Researcher: Which surface does this antibody Fv cover on its target, a DUF982 domain-containing protein from the Rhizobium/Agrobacterium group?

The target is: MTNEVVDGRNAPRWLTPVWVRLNDGSPEAVHGPAEALEKLMFRWPPRRGRHYRSARTSCLAAVNRQMAQDLAREAFIRASLEAKLLD

The starting design is: VH: QVQLQQSGAEVKKPGESLKISCKGSGYISPVTFIGWVRQMPGKGLEWMGIIYLGSSSTRYSPSFQGQVTISADKSISTAYMQWSSLKASDTAMYYCARNDSGISGSKKPPVPFFFAIWGQGTMVTVSS VL: DIQMTQSPSTLSASVGDRVTITCRASQSIYDDLAWYQQKPGKAPKLLIYQAKYLQSGVPSRFSGSESGTEFTLTISSLQPDDFATYYCQQWYNNEFTFGQGTKLEIK

Modeller: It covers a mostly helical face. Leu37, Met41, Phe42 and Leu60 form a hydrophobic patch, bordered by acidic Glu38, basic Arg48, Arg53 and Arg56, and polar Asn64 and Gln66. All structures and binding changes here are computed predictions, not measurements. Binder residues carry VH or VL, target residues have no prefix, and numbering is sequential along each chain.

Researcher: What's the likely effect of VH Y27Q, S57L and V111P with VL Y30N?

Modeller: Likely a loss in binding. VH Leu57 packs against Glu38, Phe42 and Arg43 but cannot keep serine's hydrogen bond to Glu38, and VL Asn30 gives up tyrosine's packing on Arg53. The binder also shifts, losing bonds to Asn64 and Tyr52, so no single substitution can be blamed.

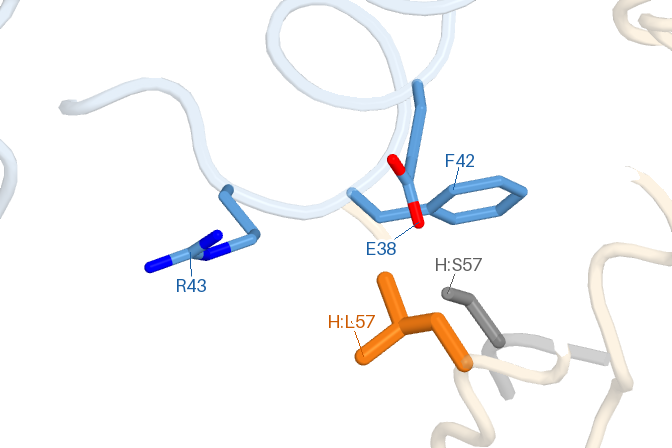
VH S57L beside Glu38, Phe42 and Arg43, with the old side chain gray, the new one orange and target residues blue. These views use one predicted model apiece and draw its polar contacts as dashes; the text follows the consensus of the predictions, so the two can differ.

Researcher: Does predicted binding improve on the start with VH F33S, S101G and S106F plus VL F96I?

Modeller: No, it declines sharply, and no reliable pose emerges. Originally, VH Phe33 rests on Met41, while the backbones of VH Ser101 and Ser106 bond to Asn64 and Gln66. Removing an aromatic ring from the hydrophobic patch is one plausible cause.

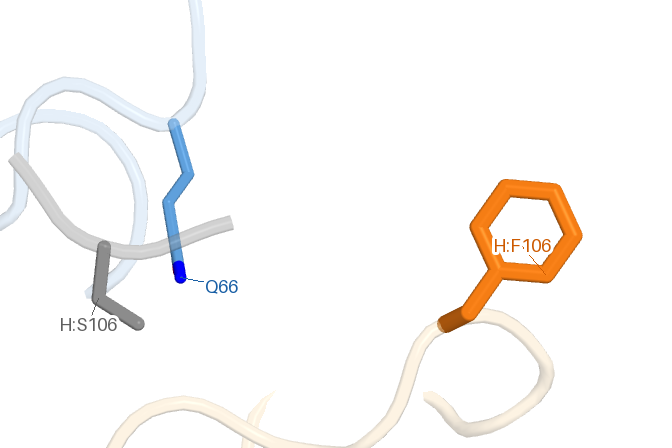
VH S106F near Gln66, with the variant laid onto the earlier pose.

Researcher: Would VH S57D and I103T hurt the binder's grip?

Modeller: Yes, they are predicted to weaken it. VH Ser57 hydrogen-bonds to Glu38, whereas aspartate puts one negative charge beside another. VH position 103 only grazes Asn64 either way, so repulsion is the likelier explanation.

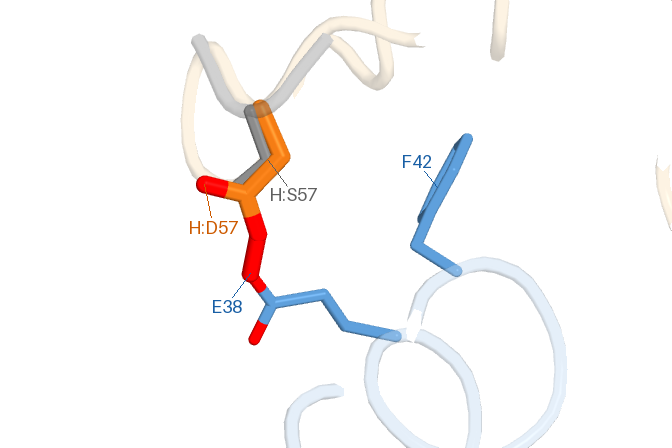
VH S57D beside Glu38 and Phe42.

Researcher: Does the variant with VH I103Y, G105K and S106T bind less well than the start?

Modeller: No, about as well in the prediction. VH Tyr103 packs against Asn64, but VH Thr106 loses the backbone bond to Gln66 and VH Lys105 finds no lasting partner. Gain and loss may cancel, and the start remains the working design.

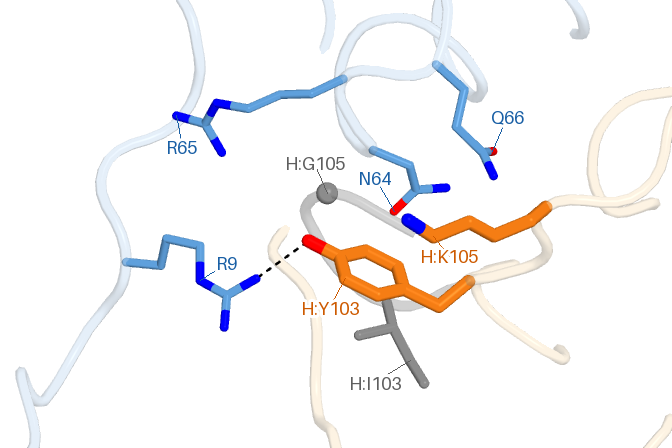
VH I103Y and G105K with Arg9, Asn64, Arg65 and Gln66.

Researcher: What should we expect from VH Y27H, S106G, K108Y and V111I?

Modeller: Likely no real change in binding. In a shifted pose, the larger VH Ile111 reaches Leu60 and VH Pro110 meets Thr57, but VH Gly106 lacks the bond to Gln66. Neither VH His27 nor VH Tyr108 holds a contact.

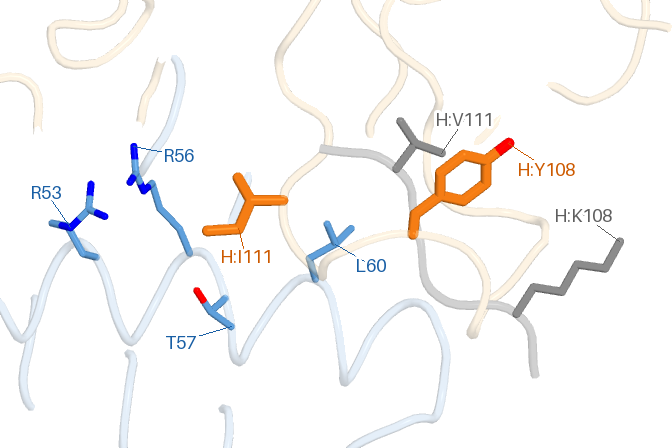
VH V111I and K108Y with Arg53, Arg56, Thr57 and Leu60, the old binder laid onto the new pose.

Researcher: Compared with the working design, do VH G105S and F113L improve binding?

Modeller: Yes, predicted binding improves, and both are carried forward. The contacts don't explain it. VH Phe113 lay against Leu37, Met41 and Leu60, yet neither new residue touches the target steadily. VH Pro110 gains packing on Ala61, while VH Tyr52 loses its bond to the Ala34 backbone.

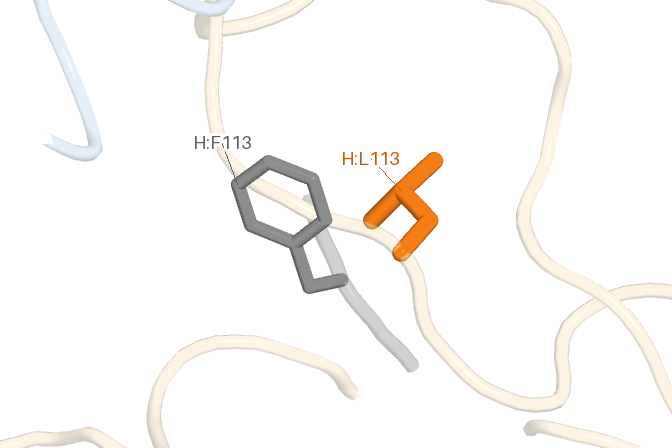
VH F113L, with the old binder laid onto the new pose and no target residue close enough to draw.

Researcher: Would adding VH T58N, S105D and P110I with VL Y30I loosen the grip?

Modeller: No, binding is expected to hold steady. VH Ile110 keeps Ala61 and adds Gln66, and VL Ile30 lies against Arg53 as tyrosine did, suggesting that another nonpolar side chain can serve at both sites. VH positions 58 and 105 stay peripheral. None is kept.

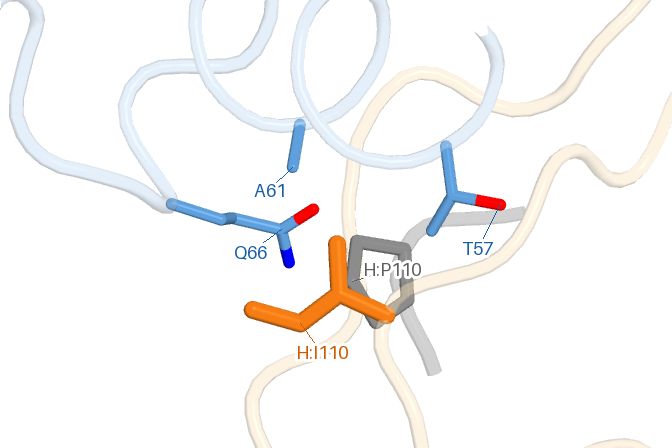
VH P110I beside Thr57, Ala61 and Gln66.

Researcher: Does the VL W91Y and Y92H variant bind less well than the working design?

Modeller: Yes, less well, as modelled. VL Trp91 packs against Arg56, which the smaller tyrosine hardly reaches. VL His92 loses tyrosine's hydrogen bond to the Arg48 backbone. Ring size and reach probably matter along these arginines, though this round doesn't separate the two.

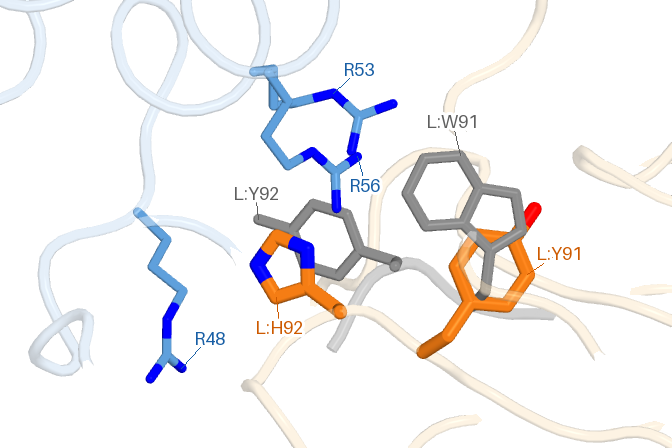
VL W91Y and Y92H with Arg48, Arg53 and Arg56.

Researcher: What's the likely effect of VH I50V and P112A?

Modeller: Likely little change in binding, so the working design stands. Both smaller side chains stay nonpolar and keep their partners, VH Val50 on Phe42 and VH Ala112 on Leu60. The pose moves, with VH Leu113 replacing VH Phe114 against Met41.

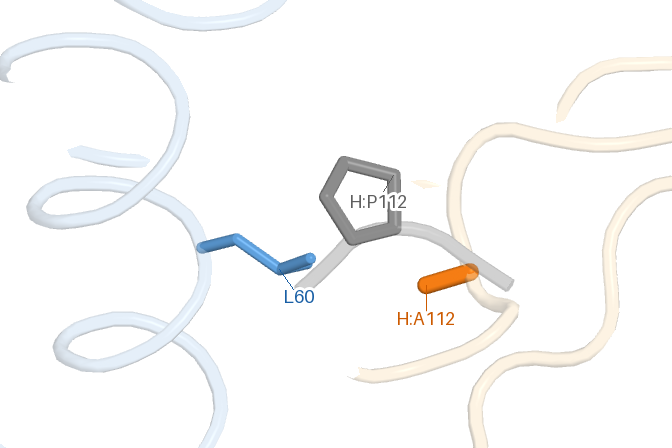
VH P112A beside Leu60.

Researcher: Is binding any better with VH P112F and VL D32N?

Modeller: No, it is predicted to decline. VH Phe112 adds Leu37 and Met41 to proline's contact with Leu60, but the binder shifts and VL Asn94 loses its hold on Met41. VL Asp32's salt bridges to Arg53 and Arg56 give way to a neutral asparagine hydrogen-bonding to Arg56. The extra packing apparently cannot repay those losses.

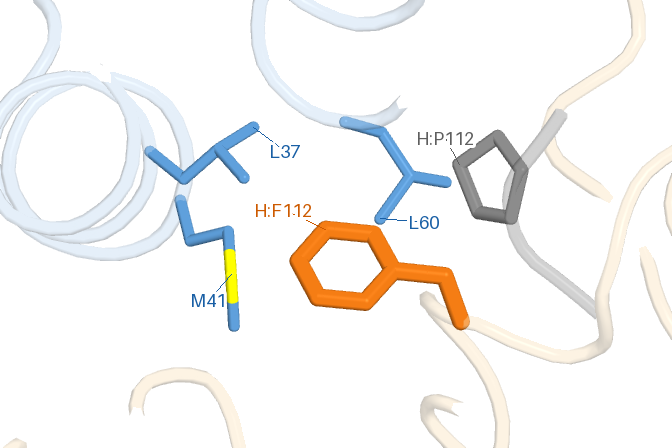
VH P112F with Leu37, Met41 and Leu60.

Researcher: Would VH F33I with VL D32T hurt the grip?

Modeller: Yes, the predicted weakening is large, with no dependable pose to inspect. The substitutions remove the ring lying on Met41 and Phe42 and the charge paired with Arg53 and Arg56. Either loss could matter.

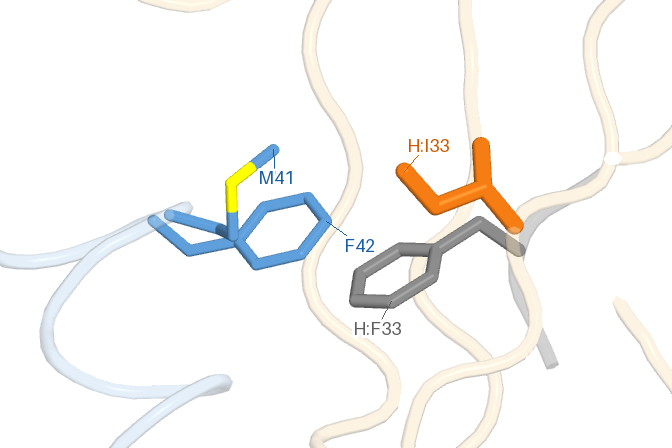
VH F33I near Met41 and Phe42, with the variant laid onto the earlier pose.

Researcher: Does the variant with VH Y52N, G54D and L113F bind less well than the working design?

Modeller: No, it is predicted to bind far better and becomes the working design. VH Asn52 keeps tyrosine's contact with Phe42, and its amide hydrogen-bonds to Glu38, where tyrosine only packed. VH Asp54 brushes Arg9, and the restored VH Phe113 covers Leu37, Met41 and Leu60 again. VH Tyr27 also settles on Val6 and Gly8 in the target's N-terminal loop. A polar partner plausibly suits Glu38, but the credit belongs to the set.

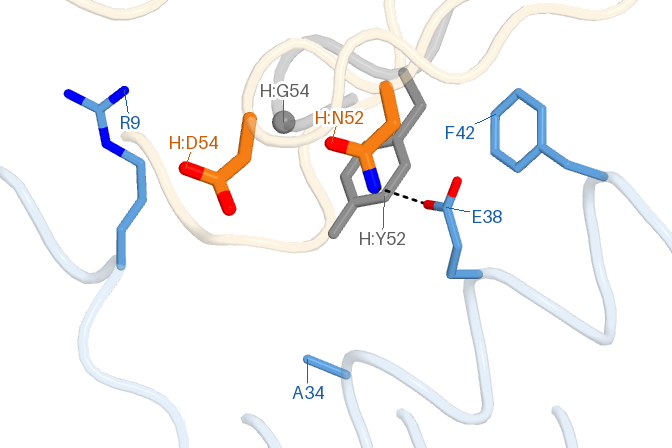
VH Y52N and G54D with Arg9, Ala34, Glu38 and Phe42.

Researcher: What are VH I103Y and S104P likely to do?

Modeller: Predicted binding stays about level, so they aren't adopted in this round. VH Tyr103 only skims Asn64 and Gln66. VH Pro104 loses serine's backbone bond to Gln66, but VH Ser106 gains such a bond, perhaps compensating.

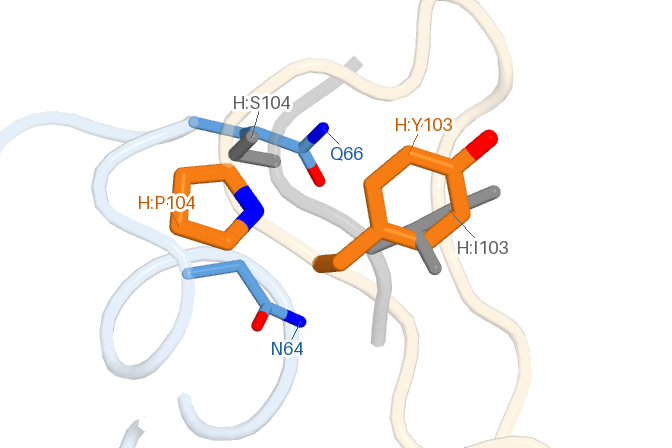
VH I103Y and S104P beside Asn64 and Gln66.

Researcher: Do VH P30S and G102I with VL Y92R improve on the working design?

Modeller: No, computed binding falls steeply. VH Pro30 nestles among Arg9, Ala11, Ala34 and Val63, and serine gives up nearly all of that. VL Arg92 keeps the Arg48 contacts but loses Arg53, and its positive charge may suit this basic area poorly. VH position 102 still just grazes Asn64.

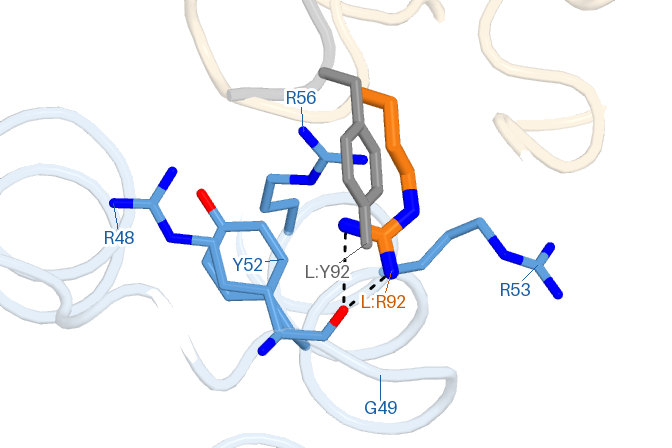
VL Y92R with Arg48, Gly49, Tyr52, Arg53 and Arg56.

Researcher: Would VH S56G, I103Y and S104P with VL F96Y weaken the grip?

Modeller: No, they are predicted to improve it, and all are carried forward. VL Phe96 hardly met Met41, whereas tyrosine's added hydroxyl can bond to its backbone. VH Tyr103 and Pro104 both make backbone bonds to Gln66. VH Gly56 has no lasting contact, though nearby VH Arg59 now bonds to the Phe42 backbone. Since VH I103Y and S104P were neutral as a pair, the gain probably needs VL F96Y, VH S56G or both.

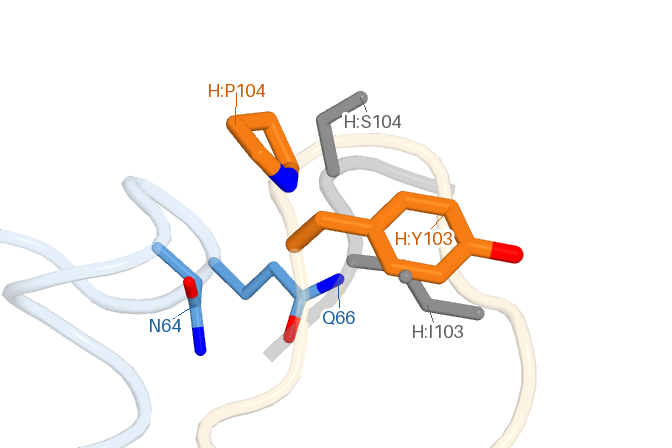
VH I103Y and S104P with Asn64 and Gln66.

Researcher: Does a variant with VH Y27G and Y103H plus VL D32Q and Y96H bind less well?

Modeller: Yes, far less well by prediction. VH Gly27 loses the packing on Val6 and Gly8, and neighbouring VH Gly26 loses its backbone pairing with Glu4 and Val6. VL Gln32 reduces the Arg56 salt bridge to a hydrogen bond, while VH His103 and VL His96 drop the bonds to Gln66 and Met41. The damage may be cumulative.

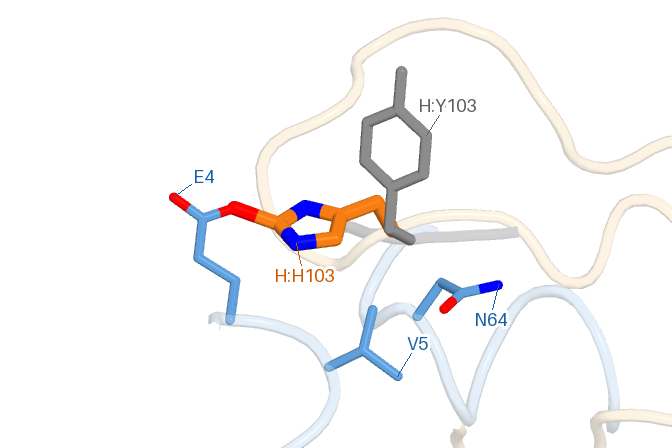
VH Y103H with Glu4, Val5 and Asn64.

Researcher: What's the likely effect of VH F33W with VL W91F?

Modeller: Likely a large loss in binding. VH Trp33 still touches Leu37, Met41 and Phe42, while VL Phe91 trades packing on Arg56 for a backbone hydrogen bond. VL Asn94 loses its packing on Met41 and its bonds to Leu40 and Tyr52. Both sites remain aromatic, so changed ring sizes may disturb the surrounding fit.

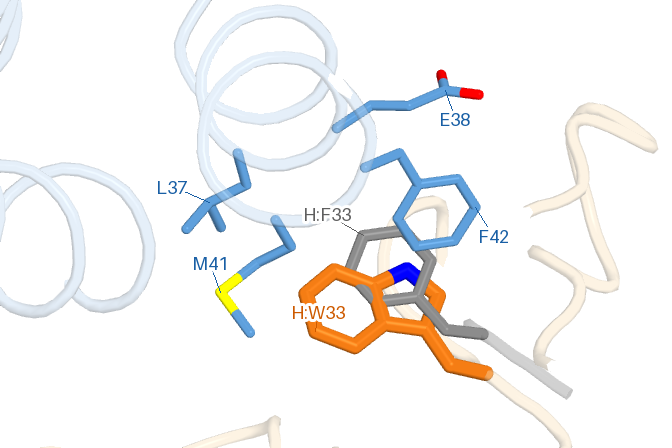
VH F33W with Leu37, Glu38, Met41 and Phe42.

Researcher: Compared with the working design, does binding improve with VH G102Y and V111T?

Modeller: No, modelled binding declines greatly. Both positions touch the target only lightly before and after, but the binder shifts, and VH Ser25 and Gly26 lose their hold on Asn3, Glu4 and Val6. VH Arg59 also approaches the like-charged Arg48. The effect looks indirect, perhaps because glycine permits a loop shape that larger residues resist.

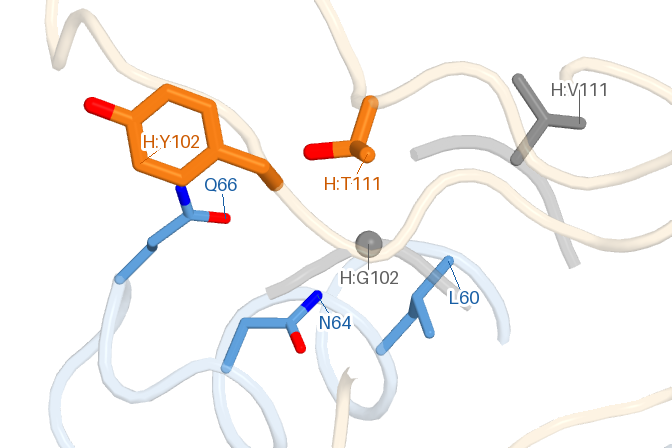
VH G102Y and V111T with Leu60, Asn64 and Gln66.

Researcher: Which design is best overall?

Modeller: The one carrying VH Y52N, G54D, S56G, I103Y, S104P and G105S with VL F96Y, with VH position 113 back to phenylalanine. It is predicted to bind far better than the start, with a confidently modelled interface.

Its sequence is: VH: QVQLQQSGAEVKKPGESLKISCKGSGYISPVTFIGWVRQMPGKGLEWMGIINLDSGSTRYSPSFQGQVTISADKSISTAYMQWSSLKASDTAMYYCARNDSGYPSSKKPPVPFFFAIWGQGTMVTVSS VL: DIQMTQSPSTLSASVGDRVTITCRASQSIYDDLAWYQQKPGKAPKLLIYQAKYLQSGVPSRFSGSESGTEFTLTISSLQPDDFATYYCQQWYNNEYTFGQGTKLEIK

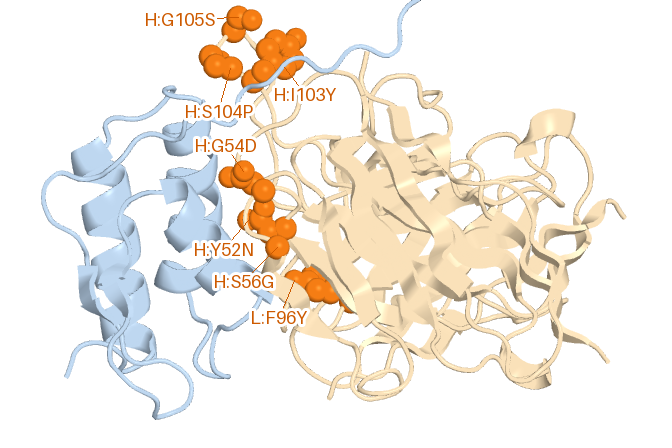
The whole final complex, with the target pale blue, the binder pale orange and side chains that differ from the start as orange spheres.

Researcher: So what does this target want from a binder?

Modeller: Substitutions came in groups, so single-position preferences are inferences. The predictions favor nonpolar cover over the helical patch, especially VH Phe33 on Leu37, Met41 and Phe42, with VH Pro30 and Val31 alongside. VL Asn94 and Tyr96 add hydrogen bonds to the target's backbone there.

At Glu38, they favor small, neutral hydrogen-bond donors: VH Asn52, Ser55 and Ser57. At the arginines, they favor negative charge and large aromatics: VL Asp32, Trp91 and Tyr92. Backbone bonds secure the edges, with VH Gly26 and Ile28 pairing with the N-terminal loop while VH Tyr27 packs against it, and VH CDR3 holding Asn64 and Gln66.

Some nonpolar swaps appear tolerated, as at VH positions 50 and 110. The predictions argue against acid or bulk at VH position 57, neutralizing VL Asp32, resizing the rings at VH position 33 and VL position 91, and putting a large side chain in place of VH Gly102.